The target is a polymerase nucleotidyl transferase domain-containing protein from Pseudomonadota.

Target sequence: MLATLCPPMHPLIDQKRAEILGICRRHPVRRLEVFGSAARGWDFDPATSDADFLVEFAPESKRGLEAYFALKSDLEQLLQRPVDLVEPATLRNPYLLANVNSTREVVYAA

Starting minibinder sequence: NMSPEEVEEILRIVEGYIRYYLPKIKSPSKVGRFERRMLRLVREEFPEEESLRRAERIVRSIARQ

Folding the sequences together gives this model.
Amino acid sequence: MLATLCPPMHPLIDQKRAEILGICRRHPVRRLEVFGSAARGWDFDPATSDADFLVEFAPESKRGLEAYFALKSDLEQLLQRPVDLVEPATLRNPYLLANVNSTREVVYAA
Amino acid sequence: NMSPEEVEEILRIVEGYIRYYLPKIKSPSKVGRFERRMLRLVREEFPEEESLRRAERIVRSIARQ
């Protein structure tokens, strides 16, 4: 089963799903996914690793500086580490896109 | 749409965000992604061509320091 070859996301993220949902509901977020080491779990270093997320904002919202940094700030405060927010539509590098797709996992969907 | 005063205020905010977050990024590939993301956000804030070019120059100049 190919699904069993993907280890679960790191407990630091997984254990805070309820809080992440609360943050997403306060922002114009339609979908939030974790990717990278936080999604793989096994190579996430609690001392040094960033938390990487893919974010899709609601289509009717204005996706501006305020929305991006407000969400980033709330997630960083919750997770106590740097958070990288990436919009999927901006992924044009085939190598990066393939790497992101191999690890991405849904945390919130409106 | 934007007054000259609003343009200057947004430019200061953009510069502030970049100067605050850029030094905290440890991975070179993430620096590049951050720059591209800031350019995208700037394009959404400044629909007028002249203001946009100013904002893009600020983003690029700070990201390359």
């Amino acid at each position: 089963m190919l699904a069993t070859l993907c280890p679960p996301m790191h407990p630091l993220i997984d254990q805070k799903r309820a809080e992440i949902l609360g943050i997403c509901r306060r922002h114009p977020v339609r979908r939030l996914e974790v990717f990278g080491s936080a999604a793989r779990g096994w190579d996430f270093d609690p001392a040094t690793s960033d938390a990487d997320f893919l974010v899709e904002f609601a289509p009717e919202s204005k996706r501006g500086l305020e929305a991006y940094f407000a969400l980033k700030s709330d997630l960083e405060q919750l997770l106590q580490r740097p958070v990288d927010l990436v919009e999927p539509a901006t992924l044009r590098n085939p190598y990066l896109l393939a790497n992101v797709n191999s690890t991405r996992e849904v945390v919130y969907a409106a | 749409n934007m007054s000259p005063e609003e343009v200057e205020e947004i430019l200061r905010i953009v510069e502030g965000y970049i100067r605050y977050y850029l030094p905290k990024i440890k991975s070179p590939s993430k620096v590049g992604r951050f720059e591209r993301r800031m350019l995208r956000l700037v394009r959404e804030e400044f629909p007028e061509e002249e203001s946009l070019r100013r904002a893009e120059r600020i983003v690029r100049s700070i990201a390359r320091q």

All structures and outcomes here are computed from predicted models of the binding interface, and none is measured.

The first mutant changes R to V at position 40 and L to K at position 41, on the binder's second helix. In silico, affinity declines relative to the starting design, which serves as the baseline. R40 pairs with target E87, and L41 rests against target G64, L65 and Y68. The mutant has no reliable pose, but burying a lysine there is probably costly. Neither edit can be blamed alone.

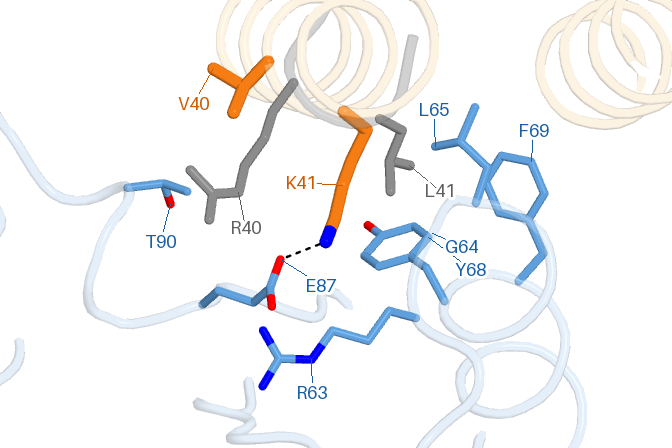
R to V at position 40 and L to K at position 41, with old side chains gray, new ones orange, and target residues including L65, Y68 and E87 blue. The close-ups each come from a single predicted structure, whose polar contacts are dashed; the text counts only contacts that most of the models share.

M to Y at position 38, on the second helix, leaves a weaker predicted binder. The baseline's methionine lies against target F69. The mutant cannot be placed with confidence, though a rigid ring may fit poorly where a flexible chain sat.

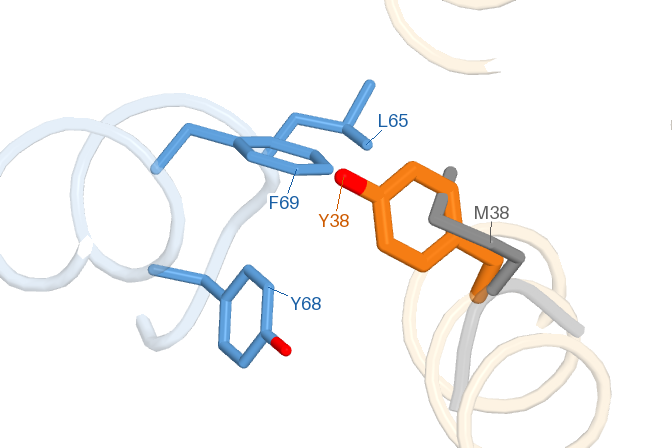
M to Y at position 38, overlaid on the baseline pose beside target L65, Y68 and F69.

After M to E at position 38, the modelled interface is plausibly less stable. No dependable pose emerges to show what replaces the methionine's contact with target F69. Taken with the tyrosine mutant, this suggests a site suited to a flexible, nonpolar side chain.

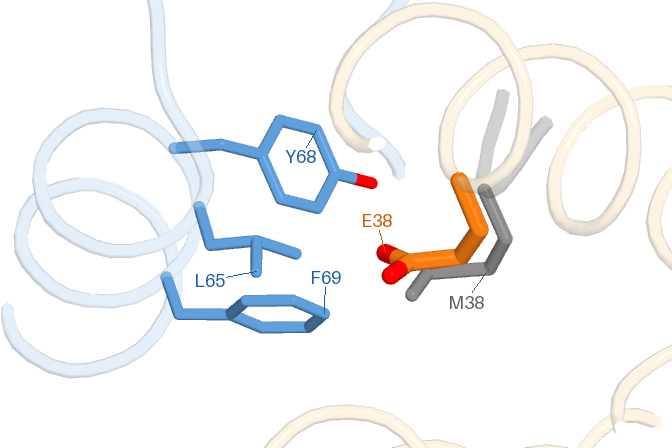
M to E at position 38, laid onto the baseline pose with target L65, Y68 and F69.

With L to F at position 41 and E to K at position 44, the target is predicted to be engaged less well than by the baseline. L41 fits against target G64, L65 and Y68, while E44, a turn along the helix, pairs with target R63. The new contacts are uncertain. Crowding by the ring or repulsion between lysine and target R63 could each contribute.

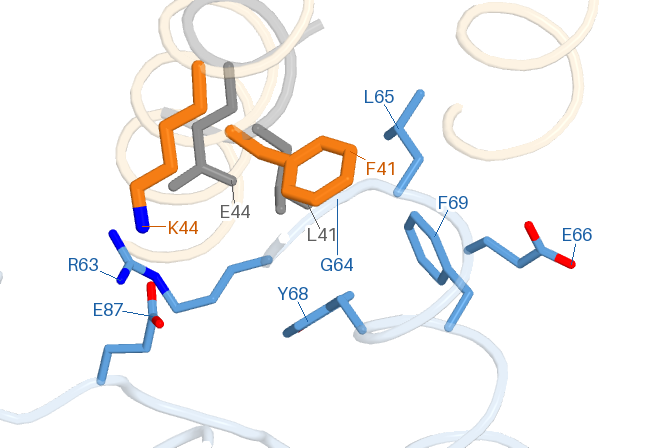
L to F at position 41 and E to K at position 44, overlaid on the baseline pose near target R63, L65 and Y68.

The mutant with R to K at position 40 underperforms the baseline in the prediction. Arginine bridges to target E87 and touches T90, though it sits near the target's like-charged R63. Lysine keeps the charge yet gives no trustworthy pose, so positive charge alone seems insufficient here.

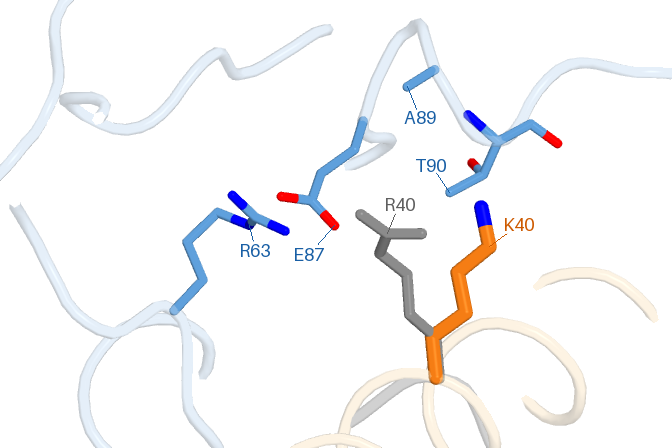
R to K at position 40, laid onto the baseline pose among target R63, E87, A89 and T90.

For R to Q at position 37, on the second helix, computed affinity improves greatly, and this mutant becomes the baseline. Arginine forms a salt bridge with target D84 and hydrogen bonds to target Y68 and the L85 backbone. Glutamine gives these up, stays against Y68, and now touches and hydrogen bonds to target E87.

Elsewhere, binder R36 gains contact with target R92 and a hydrogen bond to the target's T90 backbone, and binder R40 bonds to the backbone of target R63. The shorter, neutral side chain may let the helix settle better, outweighing the lost salt bridge.

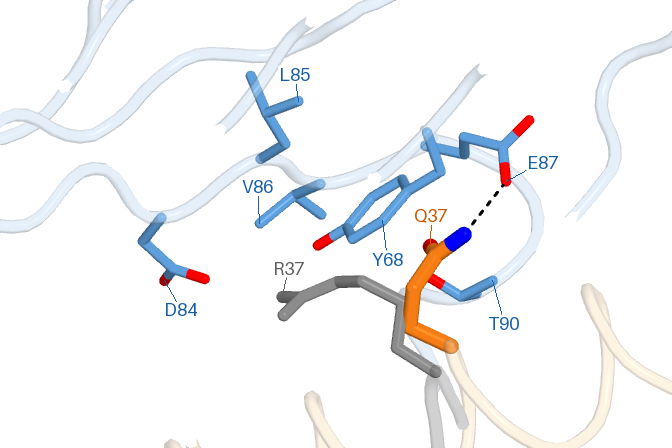
R to Q at position 37, with target Y68, D84, L85 and E87.

R to Y at position 33, together with Q to F at position 37, leaves a far weaker binder in the model. On the baseline's second helix, R33 pairs with target D84 and touches L96, while Q37 hydrogen bonds to target E87. The mutant's placement is unresolved. Trading both polar groups for rings probably deprives these target acids of partners.

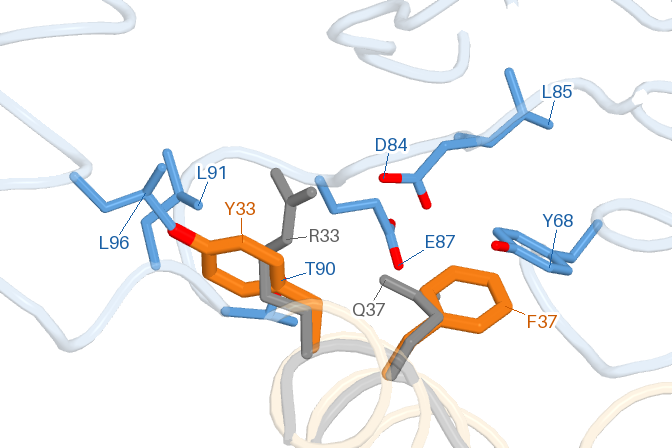
R to Y at position 33 and Q to F at position 37, overlaid on the baseline pose with target Y68, D84, E87 and L96.

The predicted interface after Y to W at position 17, on the first helix, is plausibly less stable. Tyrosine touches target L65 and F69, whereas tryptophan reaches only F69. Binder M38 gains contact with target Y68, but binder R40 and E45 lose their hydrogen bonds to the target backbone at R63 and L65. The larger ring may nudge the binder out of position.

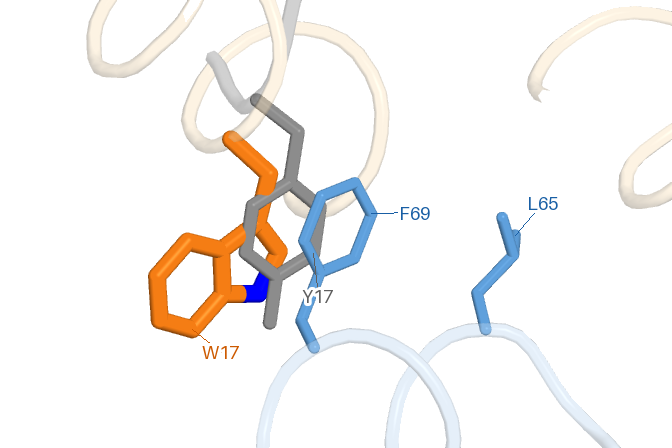
Y to W at position 17, beside target L65 and F69.

With Y to T at position 21 and Q to V at position 37 in place, modelled engagement of the target is far worse. Y21, on the first helix, lies against target F69 and K72, and Q37 meets target Y68 and E87. No reliable arrangement is found. Threonine may be too short, and valine cannot supply glutamine's hydrogen bond, but their effects are not separated.

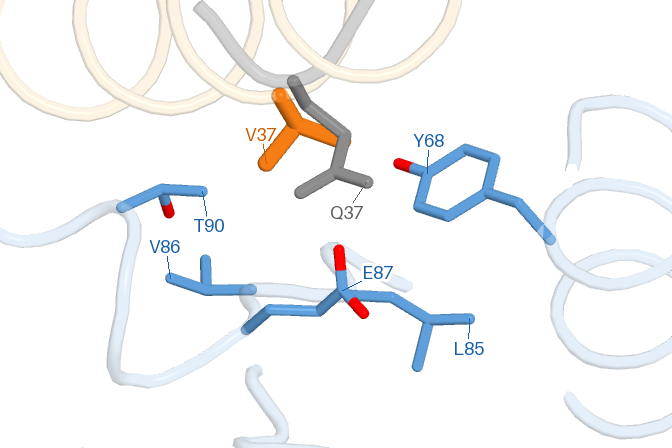
Q to V at position 37, with target Y68, V86 and E87.

The mutant with Y to W at position 21 and L to Y at position 41 is predicted to underperform the baseline by a wide margin. Both new side chains keep the old contacts: W21 adds target S73 and E76, and Y41 adds a hydrogen bond to target E87. However, binder E45 loses its packing and backbone hydrogen bond with target L65, and binder R40 its bond to the backbone of target R63. The added bulk appears to gain local contacts at the expense of more valuable ones.

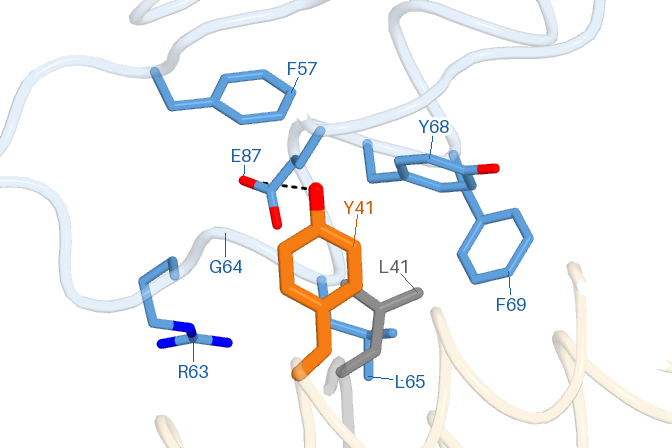
L to Y at position 41, among target G64, L65, Y68 and E87.

In silico, F to Y at position 34, on the second helix, sharply lowers affinity. Phenylalanine only grazes target F69, and the mutant has no dependable pose, so the contacts do not explain why an added hydroxyl costs so much.

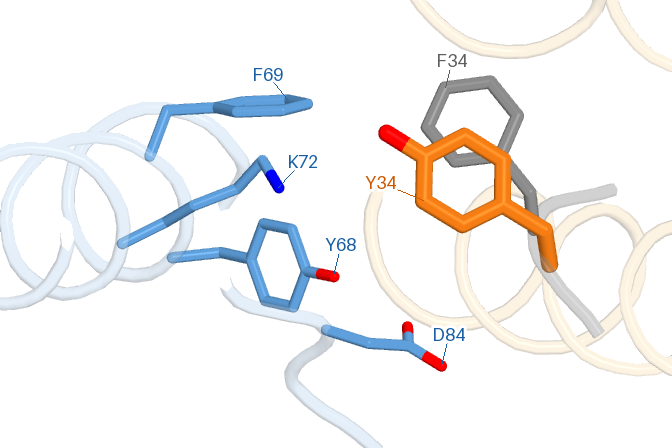
F to Y at position 34, near target Y68, F69, K72 and D84.

R to E at position 33 leaves a much weaker predicted binder. Arginine pairs with target D84 and leans on target L96. Glutamate's placement is uncertain, but reversing the charge probably turns attraction to D84 into repulsion.

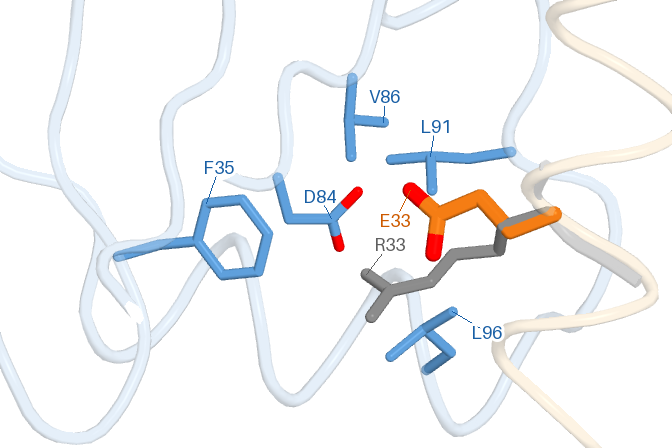
R to E at position 33, laid onto the baseline pose with target F35, D84 and L96.

After E to R at position 44 and E to P at position 45, the computed interface is plausibly far less stable. In this baseline, E44 only brushes target K62, R63 and G64, while E45 lies against target L65 and hydrogen bonds to its backbone. The mutant cannot be positioned reliably. Proline cannot make that bond and may distort the second helix, and arginine brings positive charge toward a basic target loop.

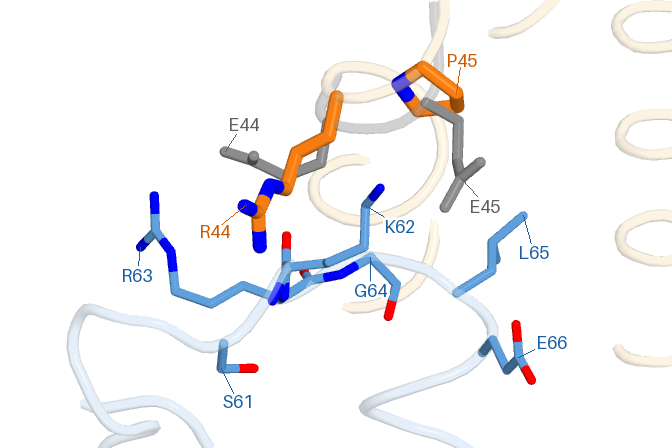
E to R at position 44 and E to P at position 45, overlaid on the baseline pose near target K62, R63 and L65.

With E to Q at position 44 and E to L at position 45, the target is expected to be engaged far less well. Q44 makes only glancing contact, now with target E87. L45 still touches target L65 but lacks the hydrogen bond to its backbone. Binder R40 also loses its bond to target R63 and binder L41 leaves target G64, although binder M38 gains target Y68. The missing backbone bonds are a likely cause, but neither edit is isolated.

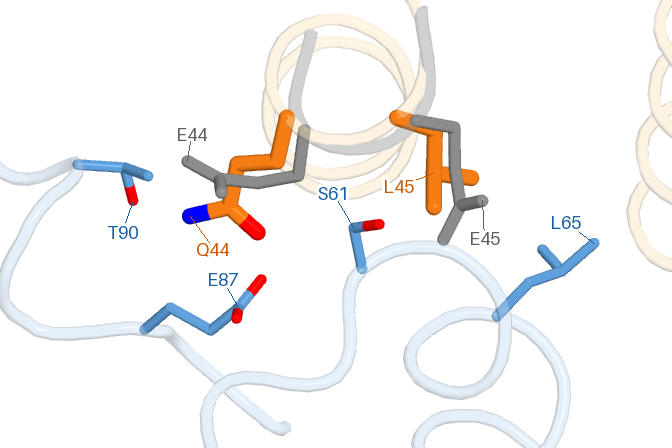
E to Q at position 44 and E to L at position 45, with the baseline binder laid onto the new pose near target L65 and E87.

The mutant with R to Y at position 40 outperforms the baseline in the model and replaces it. Arginine pairs with target E87 and bonds to the backbone of target R63, but sits close to that residue's positive charge. Tyrosine instead lies across target E87, A89 and T90. Binder R33 gains a salt bridge to target D52, while binder R36 loses its bond to T90 and binder Q37 its packing against E87.

A broad, neutral ring may cover this surface without the repulsion. That would fit the earlier mutants, since lysine keeps the charge and valine, tried only in a pair, offers little surface.

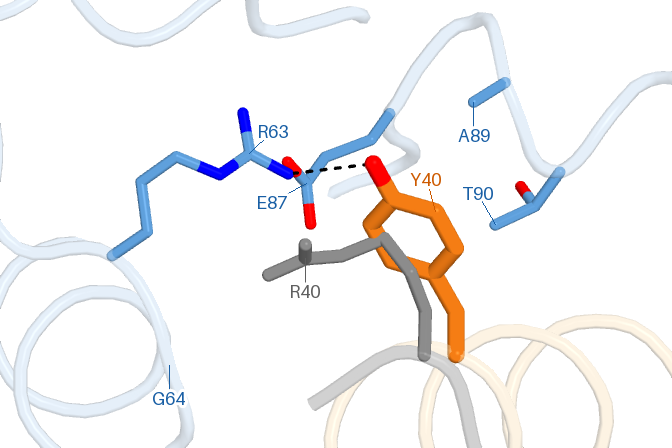
R to Y at position 40, with target R63, E87, A89 and T90.

For I to K at position 13 and S to D at position 51, predicted affinity improves, and both edits enter the baseline. I13, on the first helix, has no lasting target contact, whereas lysine reaches target E66 and forms a salt bridge. Position 51, on the third helix, makes no consistent contact before or after. The new charge pair is the visible explanation, but a contribution from binder D51 cannot be excluded.

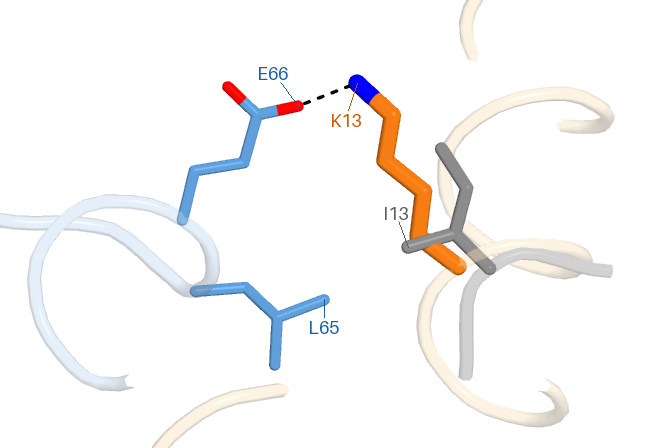
I to K at position 13, beside target L65 and E66.

Y to L at position 21 leaves a weaker binder in the prediction. Leucine touches target F69 and K72, as tyrosine does, but binder F34 loses its contact with F69. Binder R33 gains target F35, and binder R36 regains its bond to the target's T90 backbone. These apparently do not make up for looser aromatic packing around target F69.

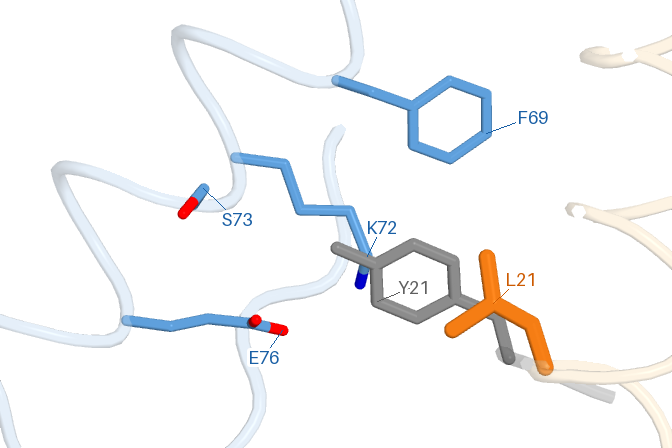
Y to L at position 21, with target F69, K72, S73 and E76.

The best design of the series carries I to K at position 13, R to Q at position 37, R to Y at position 40 and S to D at position 51. Its interface is modelled with confidence, and it is predicted to bind far better than the start.

Final sequence: NMSPEEVEEILRKVEGYIRYYLPKIKSPSKVGRFERQMLYLVREEFPEEEDLRRAERIVRSIARQ

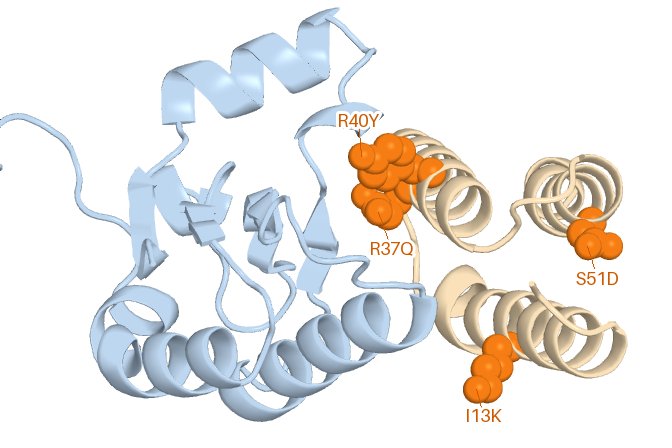
The whole final complex, with the target pale blue, the binder pale orange, and side chains that differ from the start as orange spheres.

The predictions favor a binder that covers target L65, Y68 and F69 with closely fitted nonpolar and aromatic side chains: V14, Y17 and Y21 on the first helix, and F34, M38 and L41 on the second. Beside this core, they favor neutral residues facing target E87, with glutamine at binder position 37 to hydrogen bond and tyrosine at 40 to pack. Around the rim, binder K30 and R33 meet the target's acidic D50, D52 and D84, binder K13 pairs with target E66, and binder E45 accepts a hydrogen bond from the backbone of target L65.

They disfavor larger rings at binder positions 17 and 34, leucine at 21, negative charge at 33, tyrosine or glutamate at 38, and lysine at 40. Paired edits also argue, less directly, against rings or lysine at 41 and nonpolar residues at 37 or 45. Extra contacts are best judged against what they displace, especially the packing around target F69 and the backbone bond at target L65.